Side-chain chemistry of a minibinder against a GFA family protein

The site on this GFA family protein from Rhodospirillales poses a mixed chemical problem. Its strands and loops present nonpolar side chains among exposed backbone groups and charges of both signs, so a helical binder has to cover greasy surface without stranding the polar groups beside it.

The target sequence is: MPSAADDPPGYPEVTGHCLCRKVRYRATAAPIWVAYCHCPSCRRATGSVIAPYAGYRPQDLVFEGEAPVRYASSPDAIRQFCGTCGTPISYESPRWPDQIHLLLGSAEHLEDLKPQGHAYCEYQVPWFEVADNLPRGHGSP

The starting minibinder, of 67 residues, is: QTKEEKIKKLSKKISFLANNLDVTRDYLAKNKDDDEDKEFFEWLKNNAKKIAKKLKRKIKELRALLA

In silico complex, binder last:
Amino acid sequence: MPSAADDPPGYPEVTGHCLCRKVRYRATAAPIWVAYCHCPSCRRATGSVIAPYAGYRPQDLVFEGEAPVRYASSPDAIRQFCGTCGTPISYESPRWPDQIHLLLGSAEHLEDLKPQGHAYCEYQVPWFEVADNLPRGHGSP
Amino acid sequence: QTKEEKIKKLSKKISFLANNLDVTRDYLAKNKDDDEDKEFFEWLKNNAKKIAKKLKRKIKELRALLA
């Protein structure tokens, strides 16, 4: 255990950035969860048929550089993206209190951010398969 | 070099798993009365169990390398 007098606990930080590197961030603790989302809103927000997310406590995700643009995509949802290059970064909603959902495509060192399940599989595109044995849920995994 | 690399990678993994378990358990404790999404909270509980088992196994591996 690291000393309280010197440095924060020994969690290796996960970092990430948008395509143009103007929006940058670091995760100072592990996520609450990691999962694939199959919902139609996430498909439109990312341009992909599947969206992998990590759910973080907001205090554990620190944005640096340019602030991302905030877009209210529905009454309950805020999506953040780079205003210059368009890279989608995160999603948050009062429906999931004390969470910010980070899209994994902008993260470095993804080996520790392995998904633990699939959410909203009722909307899964029928010709798209992910080969794994993870839990699959309608709505939450 | 190979043994040193194994120790370094394993130590990083243990640190991540330990923090992951702490964060997941903290969220569960703060939201234990939420019955709106029982499947989500059961999923988180199962994740914590898997992380704890993996953490225990990785600590055993590290002790074996250091012995």

All structures and changes in binding described here come from a computational assessment of predicted interfaces, and none is measured. The binder's first helix runs from the target's Tyr11, past Ala30 and Ile32, to the loop around Pro97, while its second helix covers the target's Trp33 and Gln116. Each candidate is made from the running best, initially the starting design.

With N20I, V23Y and N47S, predicted binding goes down sharply. The binder's Asn20 originally lies against the target's Ala30, Val23 meets target Ile32 and Arg57, and Asn47 hydrogen-bonds to target Gln116. The candidate cannot be placed reliably, so crowding by the tyrosine and loss of the amides are only possible causes.

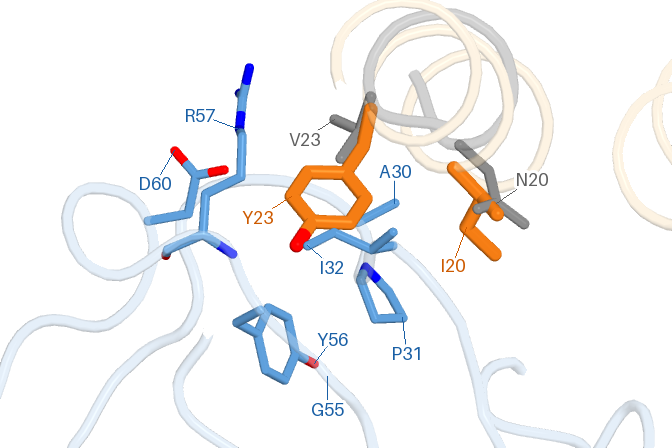
V23Y and N20I are overlaid on the earlier pose near target Ala30, Ile32 and Arg57, with old side chains gray, new ones orange and target residues blue. These views use one predicted model apiece and draw its polar contacts as dashes; the text counts only contacts that most of the models share.

Versus the running best, K13R, V23L and L44N together are predicted to bind far worse. Again no dependable arrangement emerges. Arginine could preserve the salt bridge from binder Lys13 to target Asp112, and leucine keeps position 23 nonpolar, though larger. Asparagine, however, puts a polar amide where binder Leu44 covers target Ile32 and Trp33, a plausible mismatch.

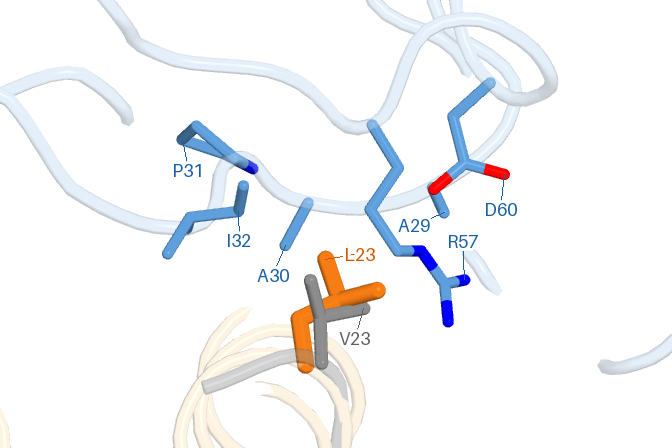
V23L is overlaid on the earlier pose beside target Ile32 and Arg57.

The candidate carrying D26A, D37S, F40W and N47Y is expected to lose much of its affinity. It removes the carboxylates that engage target Arg57 and Ser140, and enlarges the side chains facing target Trp33 and Gln116. Its placement is too uncertain to distinguish lost polar bonds from excess bulk.

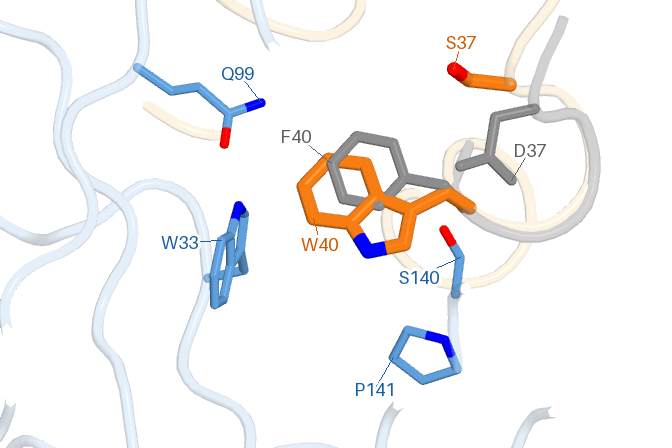
F40W and D37S are overlaid on the earlier pose near target Trp33 and Ser140.

With N19S, N20Q and E36M on the binder, computed affinity increases. Binder Ser19 retains the hydrogen bond to the backbone of target Ala30, and Gln20 adds one to the backbone of target Pro31, plausibly through its longer reach. Binder Met36 only grazes target Arg95. Elsewhere, binder Phe16 gains target Leu113, while Trp43 loses target Gly117 and Pro135. All three replacements are carried forward, with none individually credited.

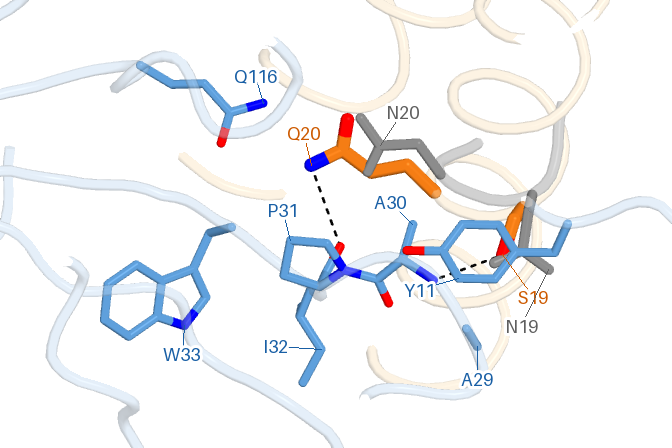
N19S and N20Q are shown with target Tyr11, Ala30 and Pro31.

On introducing F16Y, V23E, E39S and F40Y, modelled binding falls steeply. The tyrosines find hydrogen bonds, Tyr16 to the backbone of target Asp112 and Tyr40 to target Trp33 and Gln99, while binder Ser39 is peripheral. Binder Glu23 pairs with target Arg57 but leaves Ile32 and approaches the like charge of target Asp60. Binder Ser19 and Gln20 also lose their bonds to the target backbone, suggesting that the new polar contacts displace more useful ones.

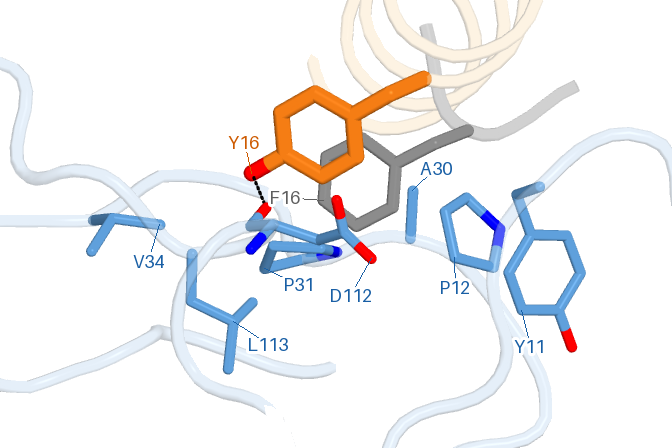
F16Y is shown among target Pro12, Pro31 and Asp112.

Against the running best, K12R, Q20E and F40H are predicted to bind much worse. Binder Arg12 gains a salt bridge to target Asp112, and His40 keeps the contacts with target Trp33 and Trp96 while adding hydrogen bonds. Binder Glu20 abandons the backbone of target Pro31 for Gln116. A carboxylate cannot donate to a backbone carbonyl, and histidine is more polar than phenylalanine; either may contribute.

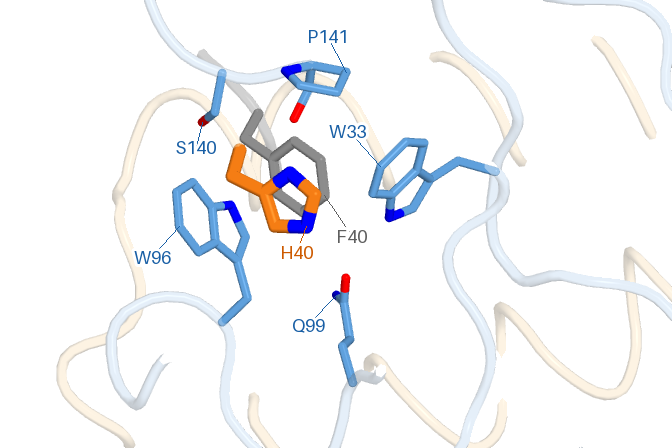
F40H is shown with target Trp33, Trp96 and Gln99.

The K13R, Y27W and W43F candidate is expected to keep roughly the affinity of the running best, and is not carried forward. Binder Arg13 turns a marginal contact with target Asp112 into a salt bridge. Binder Trp27 still covers target Ile32 and bonds to the Pro97 backbone, though it no longer bonds to Gln99. The smaller Phe43 gives up target Trp33, Ala35 and the backbone bond to Gln116. Gains and losses may cancel.

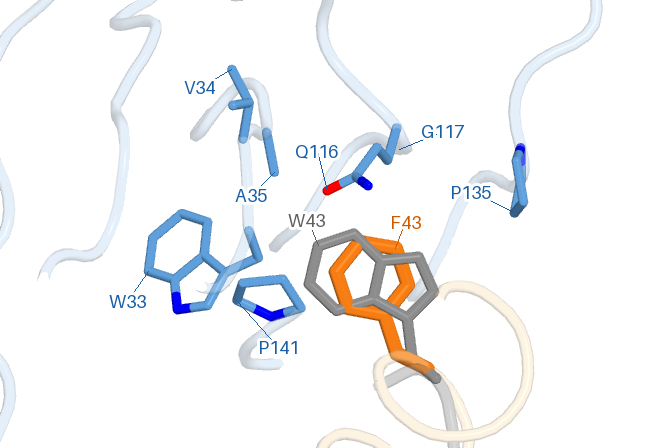
W43F is shown with target Trp33, Gln116 and Pro141.

With K12Y, V23Y, T24H and Y27Q, computed affinity decreases greatly, and the binder sits differently. Its Tyr12 reaches target Tyr11, Pro12 and Asp112. Its Tyr23 takes over the target contacts formerly made by Tyr27, leaving Gln27 with a hydrogen bond to target Asp98. Binder His24 loses threonine's bond to the backbone of target Ile32. The larger residues at 23 and 24 may not fit the original arrangement.

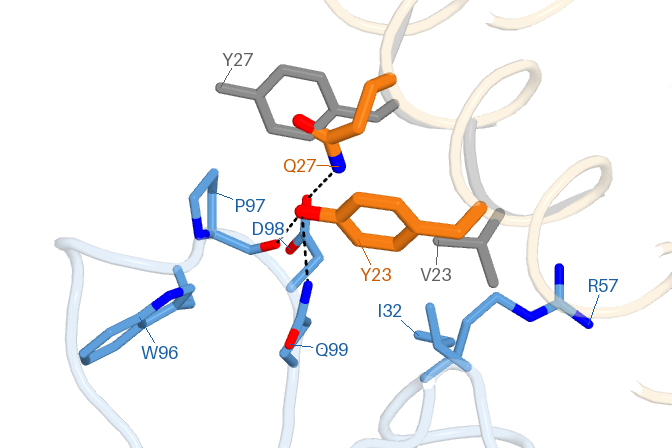
V23Y and Y27Q are shown near target Ile32, Pro97 and Asp98, with the old binder overlaid on the new pose.

With K12R, D22R, D26E and N31Y, predicted binding goes up. Where binder Lys12 has no steady partner, Arg12 rests on target Pro12 and pairs with Asp112. Binder Tyr31 turns a glancing approach into contact with target Pro97 and Asp98, and binder Lys30 gains a salt bridge to that aspartate. Binder Glu26 preserves the bridge to target Arg57, although Arg22 brings a like charge close to it. Added contacts at both ends of the site plausibly outweigh this repulsion, and all four replacements join the running best.

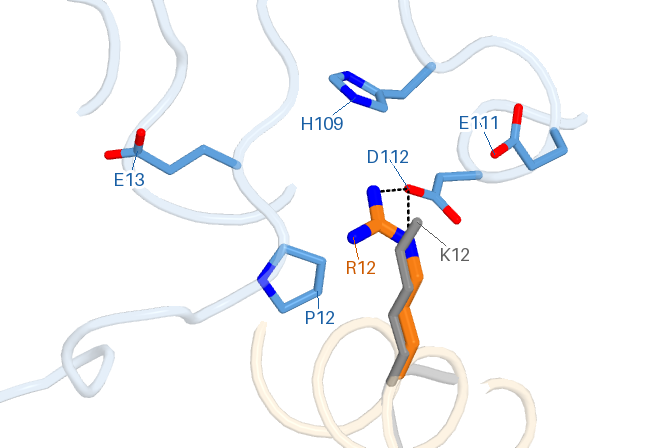
K12R is shown with target Pro12, Glu111 and Asp112.

Compared with this running best, R12K, S19R, Q20N and F40W are predicted to bind worse. Binder Lys12 pairs with target Glu111 and Asp112, Asn20 bonds to the target backbone at Pro31 and Ile32, and Trp40 extends to target Gln99 and Ser140. However, binder Arg19 lacks serine's bond to target Ala30, and binder Asp37 releases Ser140. The bulkier side chains may unsettle established contacts.

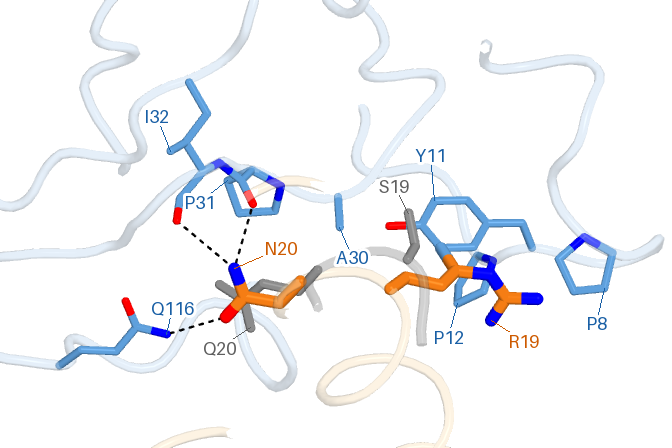
Q20N and S19R are shown with target Tyr11, Ala30 and Pro31.

The R12K, F40M and N47L candidate is expected to lose affinity. Binder Lys12 remains paired with target Asp112 and adds Glu111. Binder Leu47 adds contact with target Trp33, while binder Gln20 and Trp43 lose their bonds to the target backbone. Met40 still meets target Trp33 and Trp96, but a flexible chain may complement those rings less well than phenylalanine does.

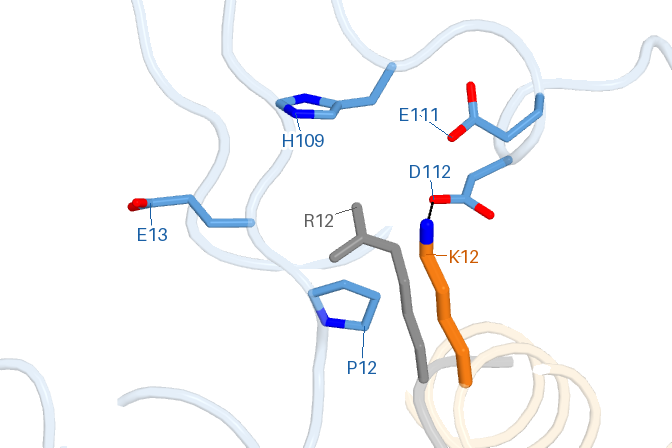
R12K is shown beside target Pro12, Glu111 and Asp112.

With R12A, S15L and F40I on the binder, computed affinity decreases. Alanine reaches neither target Pro12 nor Asp112, and binder Leu15 exchanges target Tyr11 and Pro12 for Pro8 and Gly10. Binder Ile40 retains target Trp96 but loses Trp33. The missing salt bridge and reduced aromatic coverage are both reasonable explanations.

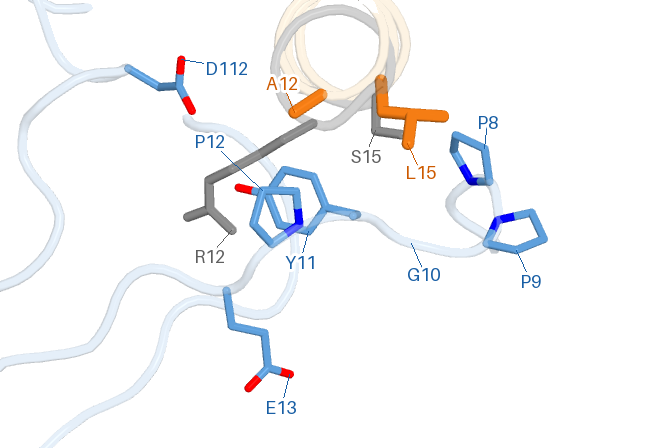
S15L and R12A are shown with target Pro8, Gly10, Pro12 and Asp112.

After R12K, R22S, D34S and N47L, predicted binding stays about level, and the running best is retained. Binder Ser22 removes the like charge near target Arg57, and position 34 remains out of contact. Binder Lys12 and Leu47 behave as they do alongside F40M, with the same backbone bonds lost. The comparison points toward methionine as the earlier liability, although relief of repulsion here could mask a cost of the shared replacements.

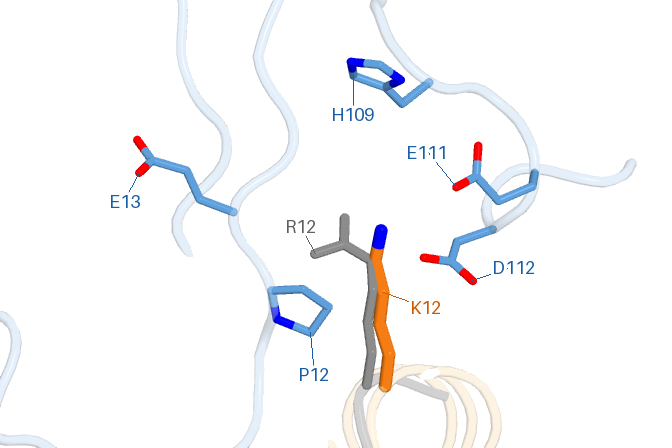
R12K is shown near target Pro12, His109, Glu111 and Asp112.

Versus the running best, V23W, T24M and N47Q are predicted to bind far worse. Binder Trp23 leaves target Ile32 for Ala29, and nearby Glu26 loses its bridge to target Arg57. Binder Met24 touches target Ile32 but has no hydroxyl to bond to its backbone. Since binder Gln47 keeps the contact with target Gln116, the enlarged pair on the first helix is the likelier cause.

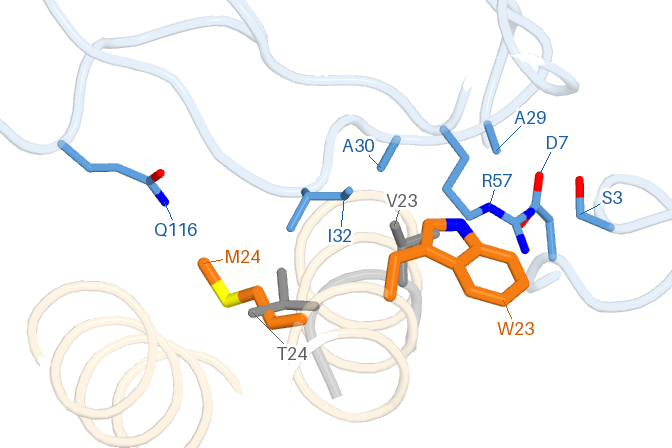
V23W and T24M are shown with target Ala29, Ile32 and Arg57.

The K30Q, Y31F and L44E candidate is expected to suffer a large loss of affinity. The binder shifts, and none of the new residues holds a steady contact. Positions 30 and 31 release target Asp98 and Pro97, and position 44 leaves target Ile32 and Trp33. The cost of burying a carboxylate against that nonpolar pair may drive the movement.

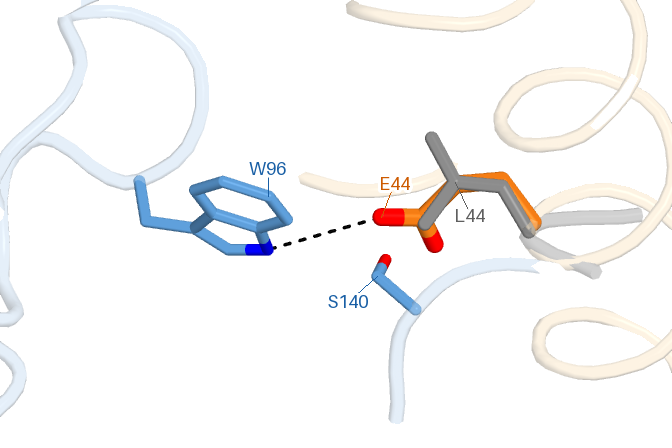
L44E is shown with target Trp96 and Ser140, with the old binder overlaid on the new pose.

With Q20V, T24V, D37I and L44V, modelled affinity drops far below that of the running best. Binder Val20 and Val24 touch target Ala30 and Ile32 but cannot form the former backbone hydrogen bonds. Binder Ile37 trades the bond to target Ser140 for contact with Pro97, and the shorter Val44 misses target Trp33. Nonpolar contact appears to be a poor substitute for these polar bonds.

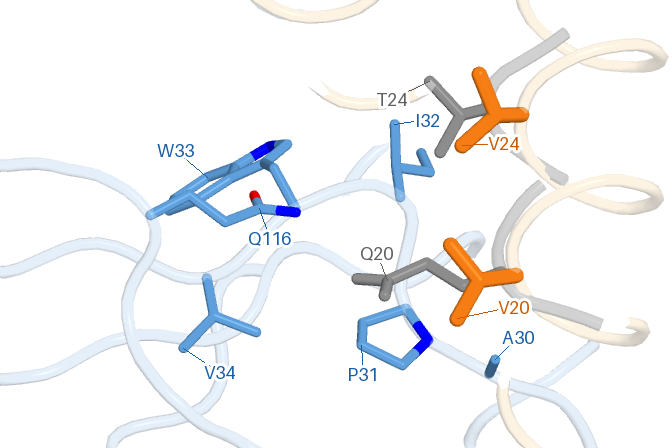
Q20V and T24V are shown with target Ala30, Pro31 and Ile32.

With S19L, T24S, Y27F and L44W, predicted binding goes down heavily. Binder positions 19 and 27 lose hydroxyls where the running best bonds to target Ala30, Pro97 and Gln99. Serine keeps a hydroxyl at 24, while tryptophan adds bulk opposite target Ile32 and Trp33. No reliable placement is obtained, so the contacts cannot settle the cause.

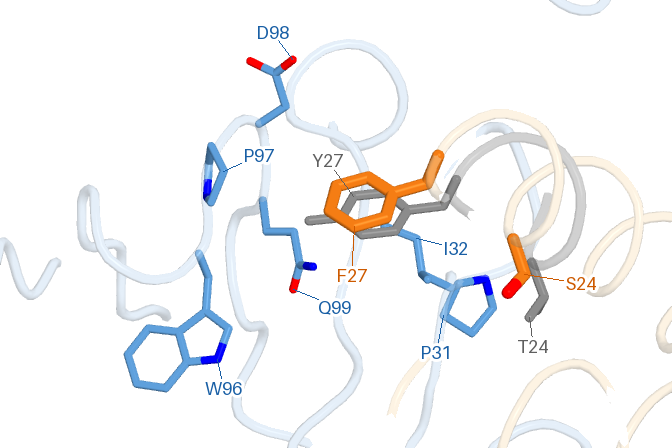
Y27F and T24S are shown with target Ile32, Pro97 and Gln99.

The best design overall combines N19S, N20Q and E36M with K12R, D22R, D26E and N31Y. It has a confidently modelled interface and is predicted to bind better than the starting design.

Its sequence is: QTKEEKIKKLSRKISFLASQLRVTREYLAKYKDDDMDKEFFEWLKNNAKKIAKKLKRKIKELRALLA

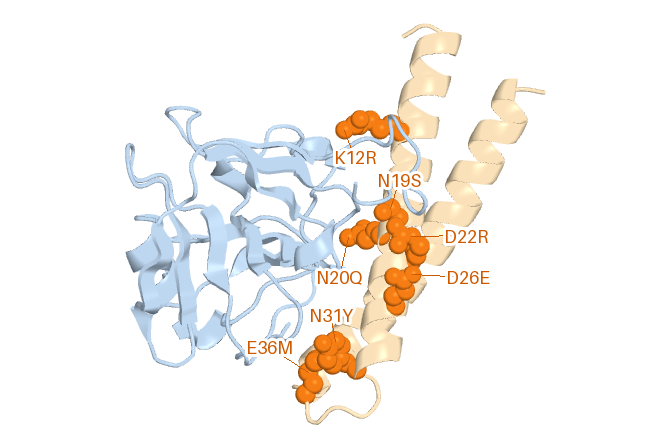
The final complex is shown with the target pale blue, the binder pale orange and side chains that differ from the start as orange spheres.

Because every candidate carries several replacements, preferences at single positions remain inferences. The predictions favor hydrogen-bonding side chains along the target backbone from Ala30 to Ile32, supplied by binder Ser19, Gln20 and Thr24, with a compact nonpolar Val23 beside them. They favor Phe40 and Leu44 on the binder over the target's Ile32, Trp33 and Trp96. Aromatic binder residues at 16, 27 and 43 complete the core, with some apparent latitude in ring type at 27 and 43.

At the margins, the predictions favor a positive side chain at binder position 12 facing target Asp112, an acid at 26 facing target Arg57, Asp37 facing target Ser140, and Lys30 and Tyr31 against the target's Pro97 and Asp98 loop. They disfavor combinations that bring bulk to 23 or 24, charge to 23, or polarity to 44, and those that give up bonds to the target backbone in exchange for more nonpolar contact.